Client: The target is a YbaB/EbfC family DNA-binding protein from Pseudonocardiaceae.

Target sequence: MAHYRDQRASALDYQRRLGEVAATATSPRRVVSVTVGGQGQVTDVSFPTGAYKRMAPAELASAILSTIAEARDKALDEAADLLAPMLPPGLDARQVMRGQADIGAVLPPEPPVVGLTEEEL

Starting nanobody: QVQLVESGGGLVQAGGSLRLSCAASRRDSNILKMAWFRQAPGKEREFVAKIYLSDDDTTYGDSVKGRFTISRDKGKNTVYLQMDSLKPEDTAVYYCAAKEILLIGLGVGFYIYWGQGTQVTVSS

Modelled complex:
Amino acid sequence: MAHYRDQRASALDYQRRLGEVAATATSPRRVVSVTVGGQGQVTDVSFPTGAYKRMAPAELASAILSTIAEARDKALDEAADLLAPMLPPGLDARQVMRGQADIGAVLPPEPPVVGLTEEEL
Amino acid sequence: QVQLVESGGGLVQAGGSLRLSCAASRRDSNILKMAWFRQAPGKEREFVAKIYLSDDDTTYGDSVKGRFTISRDKGKNTVYLQMDSLKPEDTAVYYCAAKEILLIGLGVGFYIYWGQGTQVTVSS
Repeated sequence: MAHYRDQRASALDYQRRLGEVAATATSPRRVVSVTVGGQGQVTDVSFPTGAYKRMAPAELASAILSTIAEARDKALDEAADLLAPMLPPGLDARQVMRGQADIGAVLPPEPPVVGLTEEEL
Repeated sequence: QVQLVESGGGLVQAGGSLRLSCAASRRDSNILKMAWFRQAPGKEREFVAKIYLSDDDTTYGDSVKGRFTISRDKGKNTVYLQMDSLKPEDTAVYYCAAKEILLIGLGVGFYIYWGQGTQVTVSS
């Protein structure tokens, strides 16, 4: 019983820390900044420098999408680092967070053949 | 398609320093992050360091914190790993990796590229 309660307390602490994850990415030249939570949700988008005013809409949209992707990658890495100590050996925390534990590692053991699509991290 | 070329490996005495380089063949801005991994004989591949190219945000593996520094050249997709206070347990093949972002319509795709590795040997 003591070991079960210790494990449960650790799991509850992990869930609390996961809820506190917030990762921020900022685009080149600080055009846009995006914050993402531990479950991949975008929680903030800001434009720190006003540079967006001189950009074509398609150019700005590309910058925003790339910055969201970066922020989500950082948040996933942070969440995975919190989860990893609780996983059995051989399970990749990043794949568990994405629901893809049986598809392989974020960075496979040998270099992949480059293609049009890659495995998610 | 991106090709990664590592250089700078070699033999060094314990306590010494070495600087690794990794150059990406294309210079466009689609590379999200670049990283170093290492693999010693009989061991699993280990994360060493990574850097996000848009804002230079860095992360280090616990075994190398305070001794290794990842950096990059502005305007180039070239990263460096400065390795100081080297120990025999740092002996490994060091691999460069890059994650490229691809915007596909309204979706996001990724490609992961690996270099062929460079040997680092730290003697006692």

Consultant: Every structure and outcome here is a computed prediction, with no binding measurement behind it.

Client: Numbering each chain sequentially, the first trial is S54R/D55E, in the binder's CDR2. What happens?

Consultant: The pair is predicted to boost binding and becomes the current lead. Ser54 hydrogen-bonds to target Glu70, whereas the longer, positive Arg54 forms a salt bridge there and hydrogen-bonds to target Ser66. Glu55 keeps the aspartate's salt bridge to target Lys74 and adds a hydrogen bond to the backbone of target Thr26. Either substitution could be responsible.

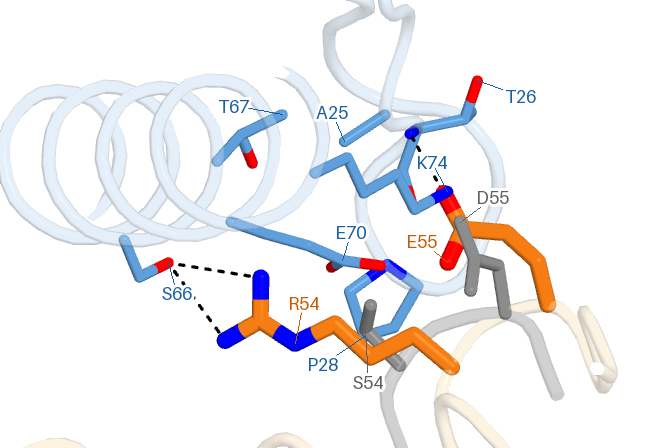
S54R/D55E, with old side chains gray, new ones orange, and target residues including Thr26, Ser66, Glu70 and Lys74 blue. The close-ups each come from a single predicted structure, whose polar contacts are dashed; a bond that most other predictions lack is treated as absent in the text.

Client: What about K33L/K50R/R54K/I112L, spanning all three CDRs?

Consultant: The modelled interface deteriorates sharply, so the current lead stays. The variant has no reliable placement, leaving its contacts unknown. Leucine cannot reproduce the salt bridges from binder Lys33 to target Asp73 and Asp77, a plausible cost, though the other substitutions may contribute.

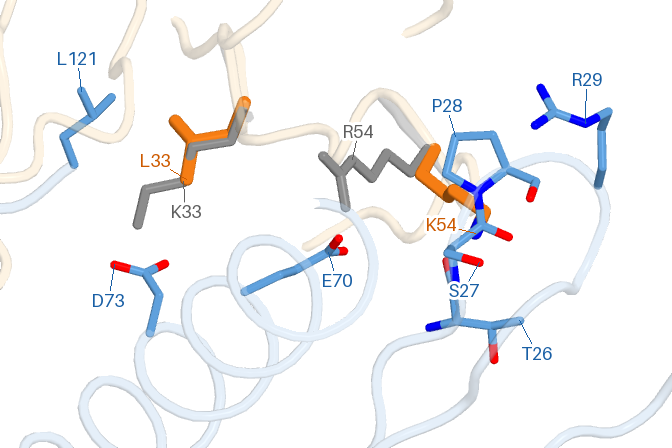
R54K and K33L overlaid on the earlier pose, near target Pro28, Glu70, Asp73 and Leu121.

Client: How does L106N in CDR3 fare?

Consultant: It is expected to enhance affinity and is carried forward. Neither side chain touches the target consistently, so direct contacts don't explain it. The binder shifts, its Ile112 gaining contact with target Glu119 while its Leu103 leaves target Ser66.

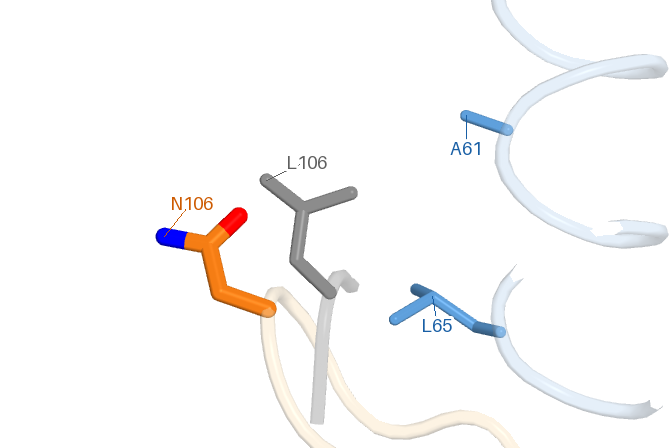
L106N, with target Ala61 and Leu65.

Client: And R54N, back in CDR2?

Consultant: This is predicted to diminish binding, and Arg54 stays. In a shifted pose, asparagine still rests against target Pro28 and hydrogen-bonds to Glu70, but the salt bridge and the bond to target Ser66 disappear. Charge and reach both seem useful here.

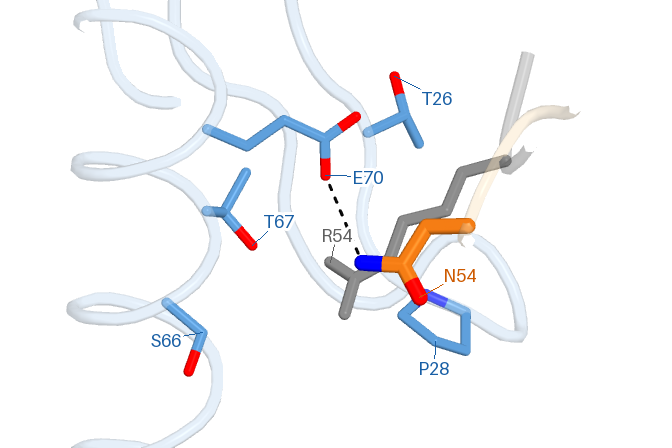
R54N, with target Pro28, Ser66 and Glu70.

Client: What does E55D/Y111Q do, in CDR2 and CDR3?

Consultant: Predicted binding is essentially unchanged, and the current lead stands. The shorter Asp55 loses target Ala25 and Thr26 but keeps its salt bridge to Lys74. Gln111 gives up the tyrosine's packing against target Leu116 and Thr117. Those contacts may be dispensable, or offset by new packing from binder Arg54 and Asp57.

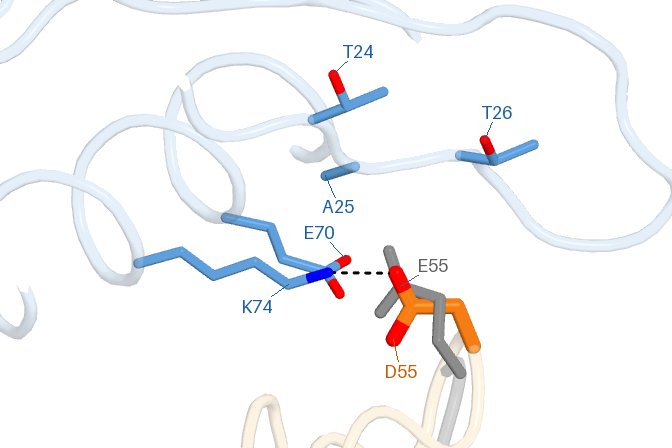
E55D, with target Ala25, Thr26 and Lys74.

Client: Suppose R54S/E55D restores the starting CDR2?

Consultant: That is expected to reduce affinity and is set aside. The pose moves, and Ser54 hydrogen-bonds to target Glu70 and the Thr26 backbone, without arginine's salt bridge or its bond to target Ser66. Asp55 again loses target Ala25 and Thr26. Since E55D appears tolerated in the previous trial, losing arginine is the likelier cause.

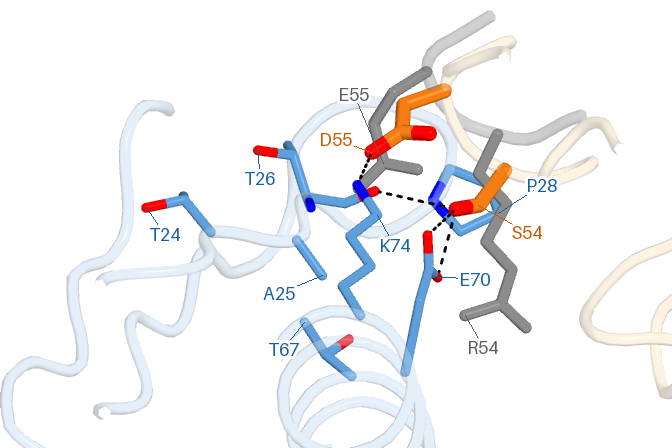
R54S/E55D, with target Thr26, Pro28, Glu70 and Lys74.

Client: What comes of V108Y/G109E in CDR3?

Consultant: The modelled interface improves, and both join the current lead. Val108 lies against target Leu65, while Tyr108 meets Ala69 and hydrogen-bonds to Arg72 along the same target helix. A ring with a polar tip seems suited to this mixed surface. Glu109 finds no lasting partner, but an indirect contribution remains possible.

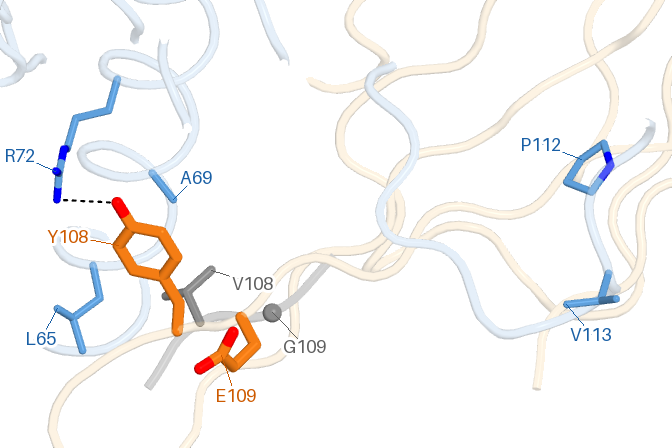
V108Y/G109E, with target Leu65, Ala69 and Arg72.

Client: And E55K/A98Y/Y111L/I112R, across CDR2 and CDR3?

Consultant: Together they are predicted to diminish binding greatly, and none is kept. No dependable pose emerges. Lys55 would put a positive charge beside target Lys74, and Arg112 would replace a hydrophobic contact with target Thr117 and Leu121. Either could hurt, as could the added bulk at binder position 98.

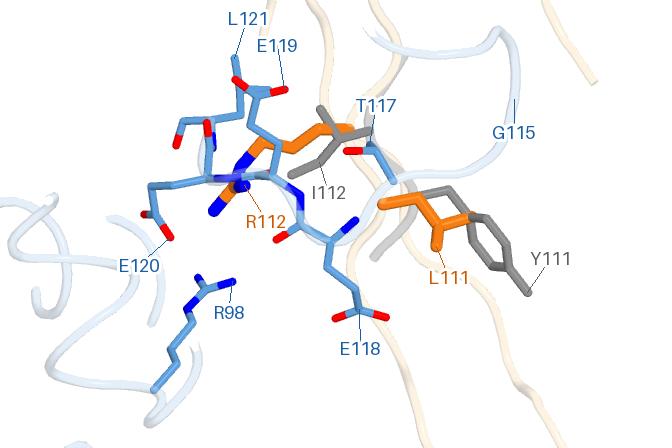
I112R and Y111L overlaid on the earlier pose, near target Arg98, Thr117 and Leu121.

Client: What if N106L returns leucine to CDR3?

Consultant: The modelled interface deteriorates, so Asn106 remains. Again neither residue holds the target, though binder Arg54 loses hydrogen bonds to target Thr67 and the Ser66 backbone. Asparagine is preferred in both directions, perhaps through loop shape or because a polar side chain tolerates solvent better.

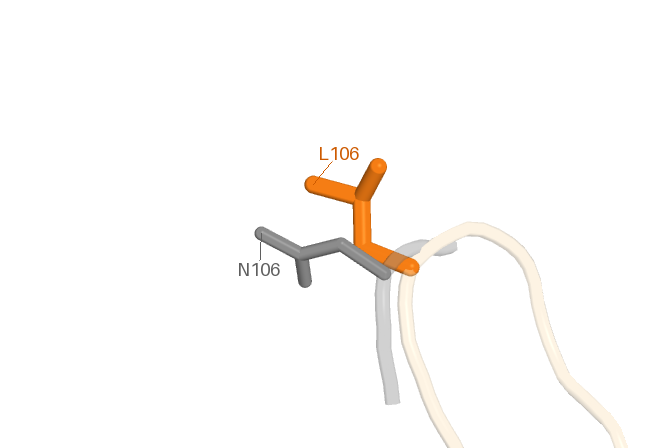
N106L, with no target residue near enough to draw.

Client: How about the combination E55D/N106L?

Consultant: It is expected to reduce affinity and is not adopted. In a shifted pose, Asp55 retains its links to target Lys74 and the Thr26 backbone but loses packing against Ala25 and Thr26. Leu106 still has no regular partner. N106L is unfavorable alone, so it may account for this result.

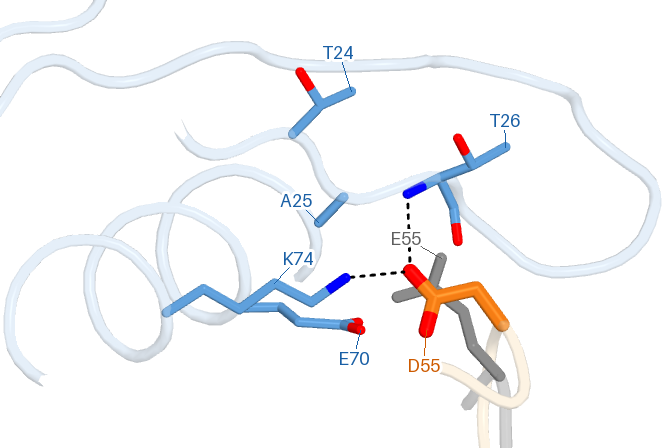
E55D, with target Ala25, Thr26, Glu70 and Lys74.

Client: What happens with L32P/Y52R, in CDR1 and CDR2?

Consultant: The modelled interface deteriorates severely, and the pair is dropped. The variant cannot be placed with confidence. In the current lead, Leu32 and Tyr52 both lie against target Glu70 and Asp73, and the tyrosine hydrogen-bonds to target Asp73 and Asp77. Proline may distort the loop, and arginine may not replace the ring's fit.

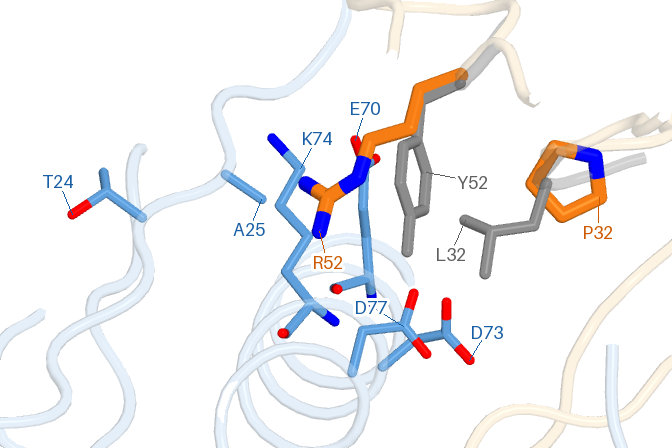
L32P/Y52R overlaid on the earlier pose, near target Glu70, Asp73, Lys74 and Asp77.

Client: And L32R alone?

Consultant: It is predicted to diminish binding drastically, so Leu32 stays. Arginine might seem a natural partner for target Glu70 and Asp73, yet no convincing pose results. This position probably needs leucine's compact packing more than an opposite charge.

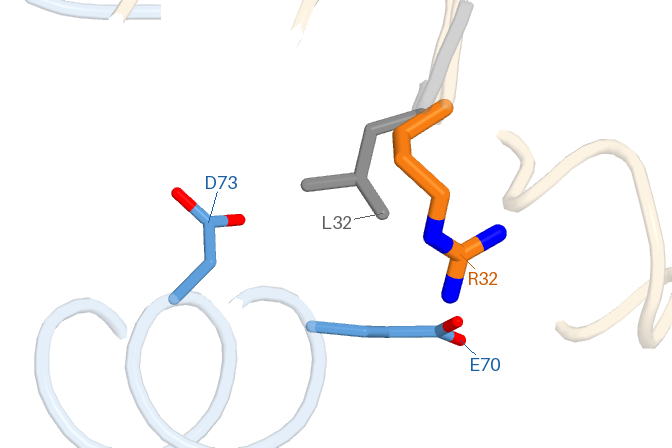
L32R overlaid on the earlier pose, beside target Glu70 and Asp73.

Client: What about rings at both positions, with L32F/Y52H?

Consultant: That is expected to reduce affinity steeply, leaving the current lead in place. The pose is too uncertain to show new contacts. Phenylalanine may be too bulky, and histidine too short for tyrosine's hydrogen bonds to target Asp73 and Asp77, but their effects aren't separated.

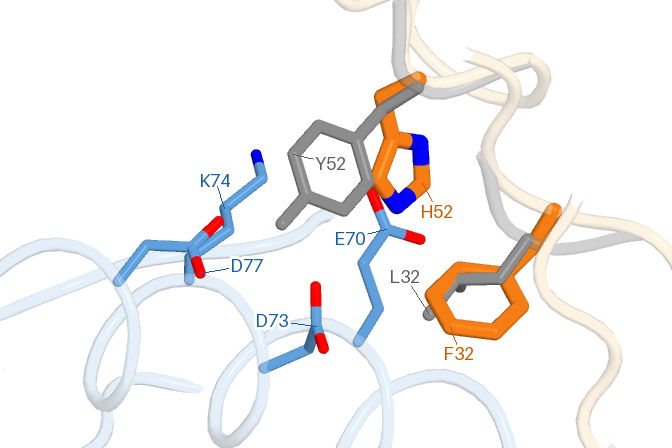
L32F/Y52H overlaid on the earlier pose, near target Glu70, Asp73, Lys74 and Asp77.

Client: How does Y113I, at the end of CDR3, turn out?

Consultant: The modelled interface deteriorates, and Tyr113 is retained. Neither residue engages the target steadily, but binder Arg54 loses packing against target Ser66 and hydrogen bonds to its backbone and to Thr67. The tyrosine might support the binder's conformation, though the contacts don't establish how.

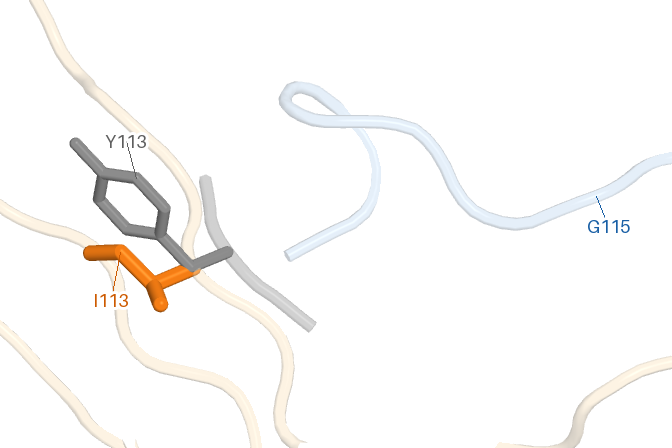
Y113I, with target Gly115.

Client: What does E55D/L102I/I104R/I112V bring to CDR2 and CDR3?

Consultant: This set is predicted to boost binding and becomes the current lead. Where Ile112 touches target Thr117 and Leu121, the smaller Val112 nestles against Glu119, Glu120 and Leu121 in the target's tail. Asp55 loses target Ala25 but holds Thr26 and Lys74, and binder Asp57 gains packing against that lysine. Binder positions 102 and 104 make no persistent contact before or after. No single substitution can take the credit.

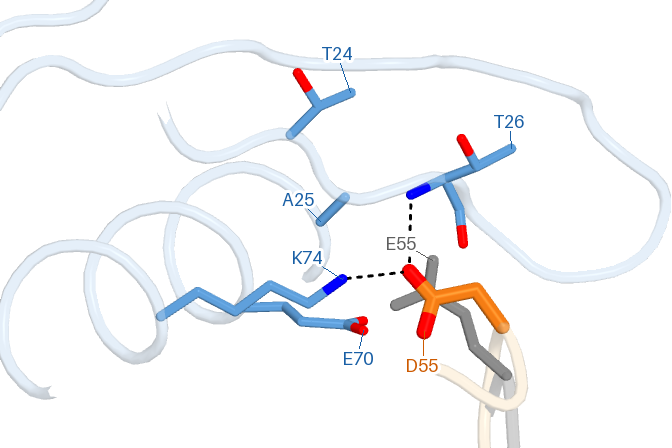
E55D, with target Thr24, Ala25, Thr26 and Lys74.

Client: From there, what about D55L/V112I?

Consultant: These are expected to reduce affinity, and neither is kept. Leu55 still touches target Thr26 but loses the backbone hydrogen bond and the salt bridge to target Lys74. As the binder shifts, Ile112 only grazes target Thr117 and Glu119, and Arg54 loses a hydrogen bond to target Ser66. Lost charge pairing and looser tail packing may both matter.

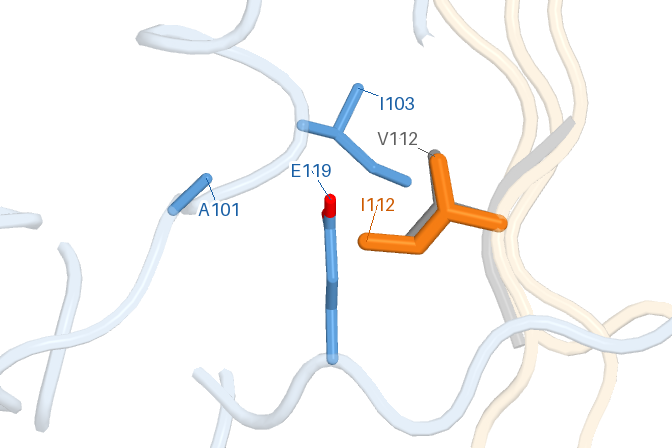
V112I, with the old binder overlaid on the new pose, near target Ala101, Ile103 and Glu119.

Client: And Y52K/R54K/D55G/G105F, mostly in CDR2?

Consultant: The modelled interface deteriorates badly, so the current lead holds. Without a trustworthy pose, the cause is uncertain. The set removes the binder's Tyr52 ring, the Arg54 group that bonds to target Ser66, Thr67 and Glu70, and the acid paired with target Lys74. Replacing binder Gly105 could also constrain CDR3.

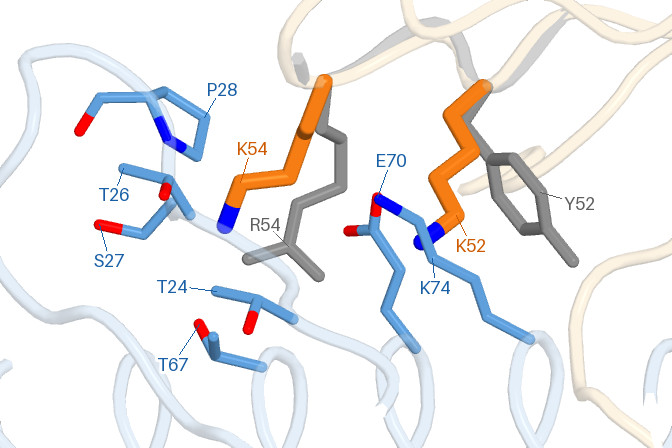
Y52K and R54K overlaid on the earlier pose, near target Pro28, Thr67, Glu70 and Lys74.

Client: What is the effect of K33I/R54H, in CDR1 and CDR2?

Consultant: It is predicted to diminish binding and is not carried forward. Ile33 merely brushes target Asp73, losing lysine's salt bridges to Asp73 and Asp77 and its contact with Leu121. His54 keeps only target Pro28 among arginine's partners. Both substitutions withdraw positive charge from an acidic helix face, which probably explains the decline.

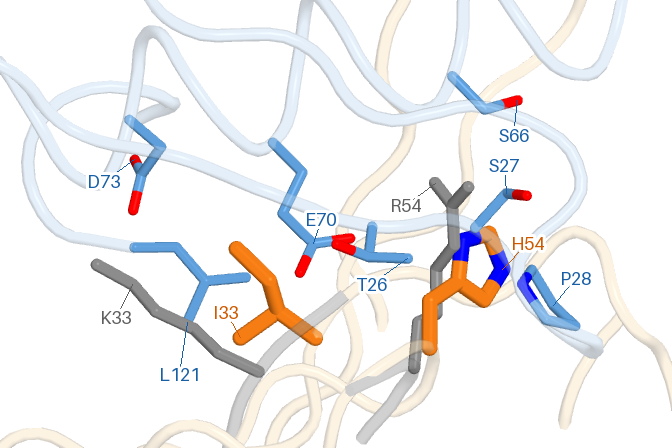
K33I/R54H, with target Pro28, Ser66, Glu70 and Asp73.

Client: Which design is best overall?

Consultant: The current lead, carrying S54R/L102I/I104R/L106N/V108Y/G109E/I112V. Its interface is modelled with confidence, and its predicted binding is far better than the starting design's.

Final sequence: QVQLVESGGGLVQAGGSLRLSCAASRRDSNILKMAWFRQAPGKEREFVAKIYLRDDDTTYGDSVKGRFTISRDKGKNTVYLQMDSLKPEDTAVYYCAAKEIILRGNGYEFYVYWGQGTQVTVSS

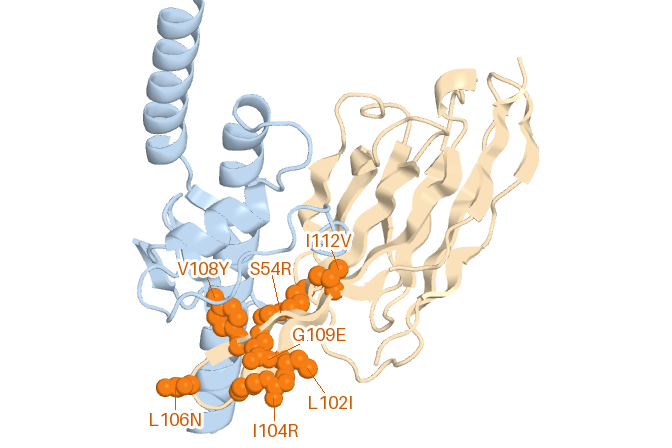
The final complex, with the target pale blue, the binder pale orange and side chains that differ from the start as orange spheres.

Client: So what does this target want from a binder?

Consultant: The predictions favor well-placed positive charges along the target's acidic helix. Binder Arg54 pairs with target Glu70 while reaching Ser66 and Thr67, and binder Lys33, Lys50 and Lys99 between them engage target Asp73 and Asp77. Among these charges, the favored binder keeps leucine at 32 for packing and tyrosine at 52 for packing and hydrogen bonds. An acid of either length at binder position 55 joins Asp57 in meeting target Lys74.

In CDR3, the best model sets Leu103, Tyr108 and Phe110 against the target helix from Ser62 to Arg72, and a small hydrophobic residue, Val112, against the target's tail. Binder Asn106 and Tyr113 are favored despite lacking steady contacts.

The predictions argue against arginine at binder position 32, shorter neutral residues at 54, leucine at 106 and isoleucine at 113. Replacing binder Lys33, Tyr52 or the acid at 55 with a different kind of side chain also looks risky, though that evidence comes only from combined substitutions.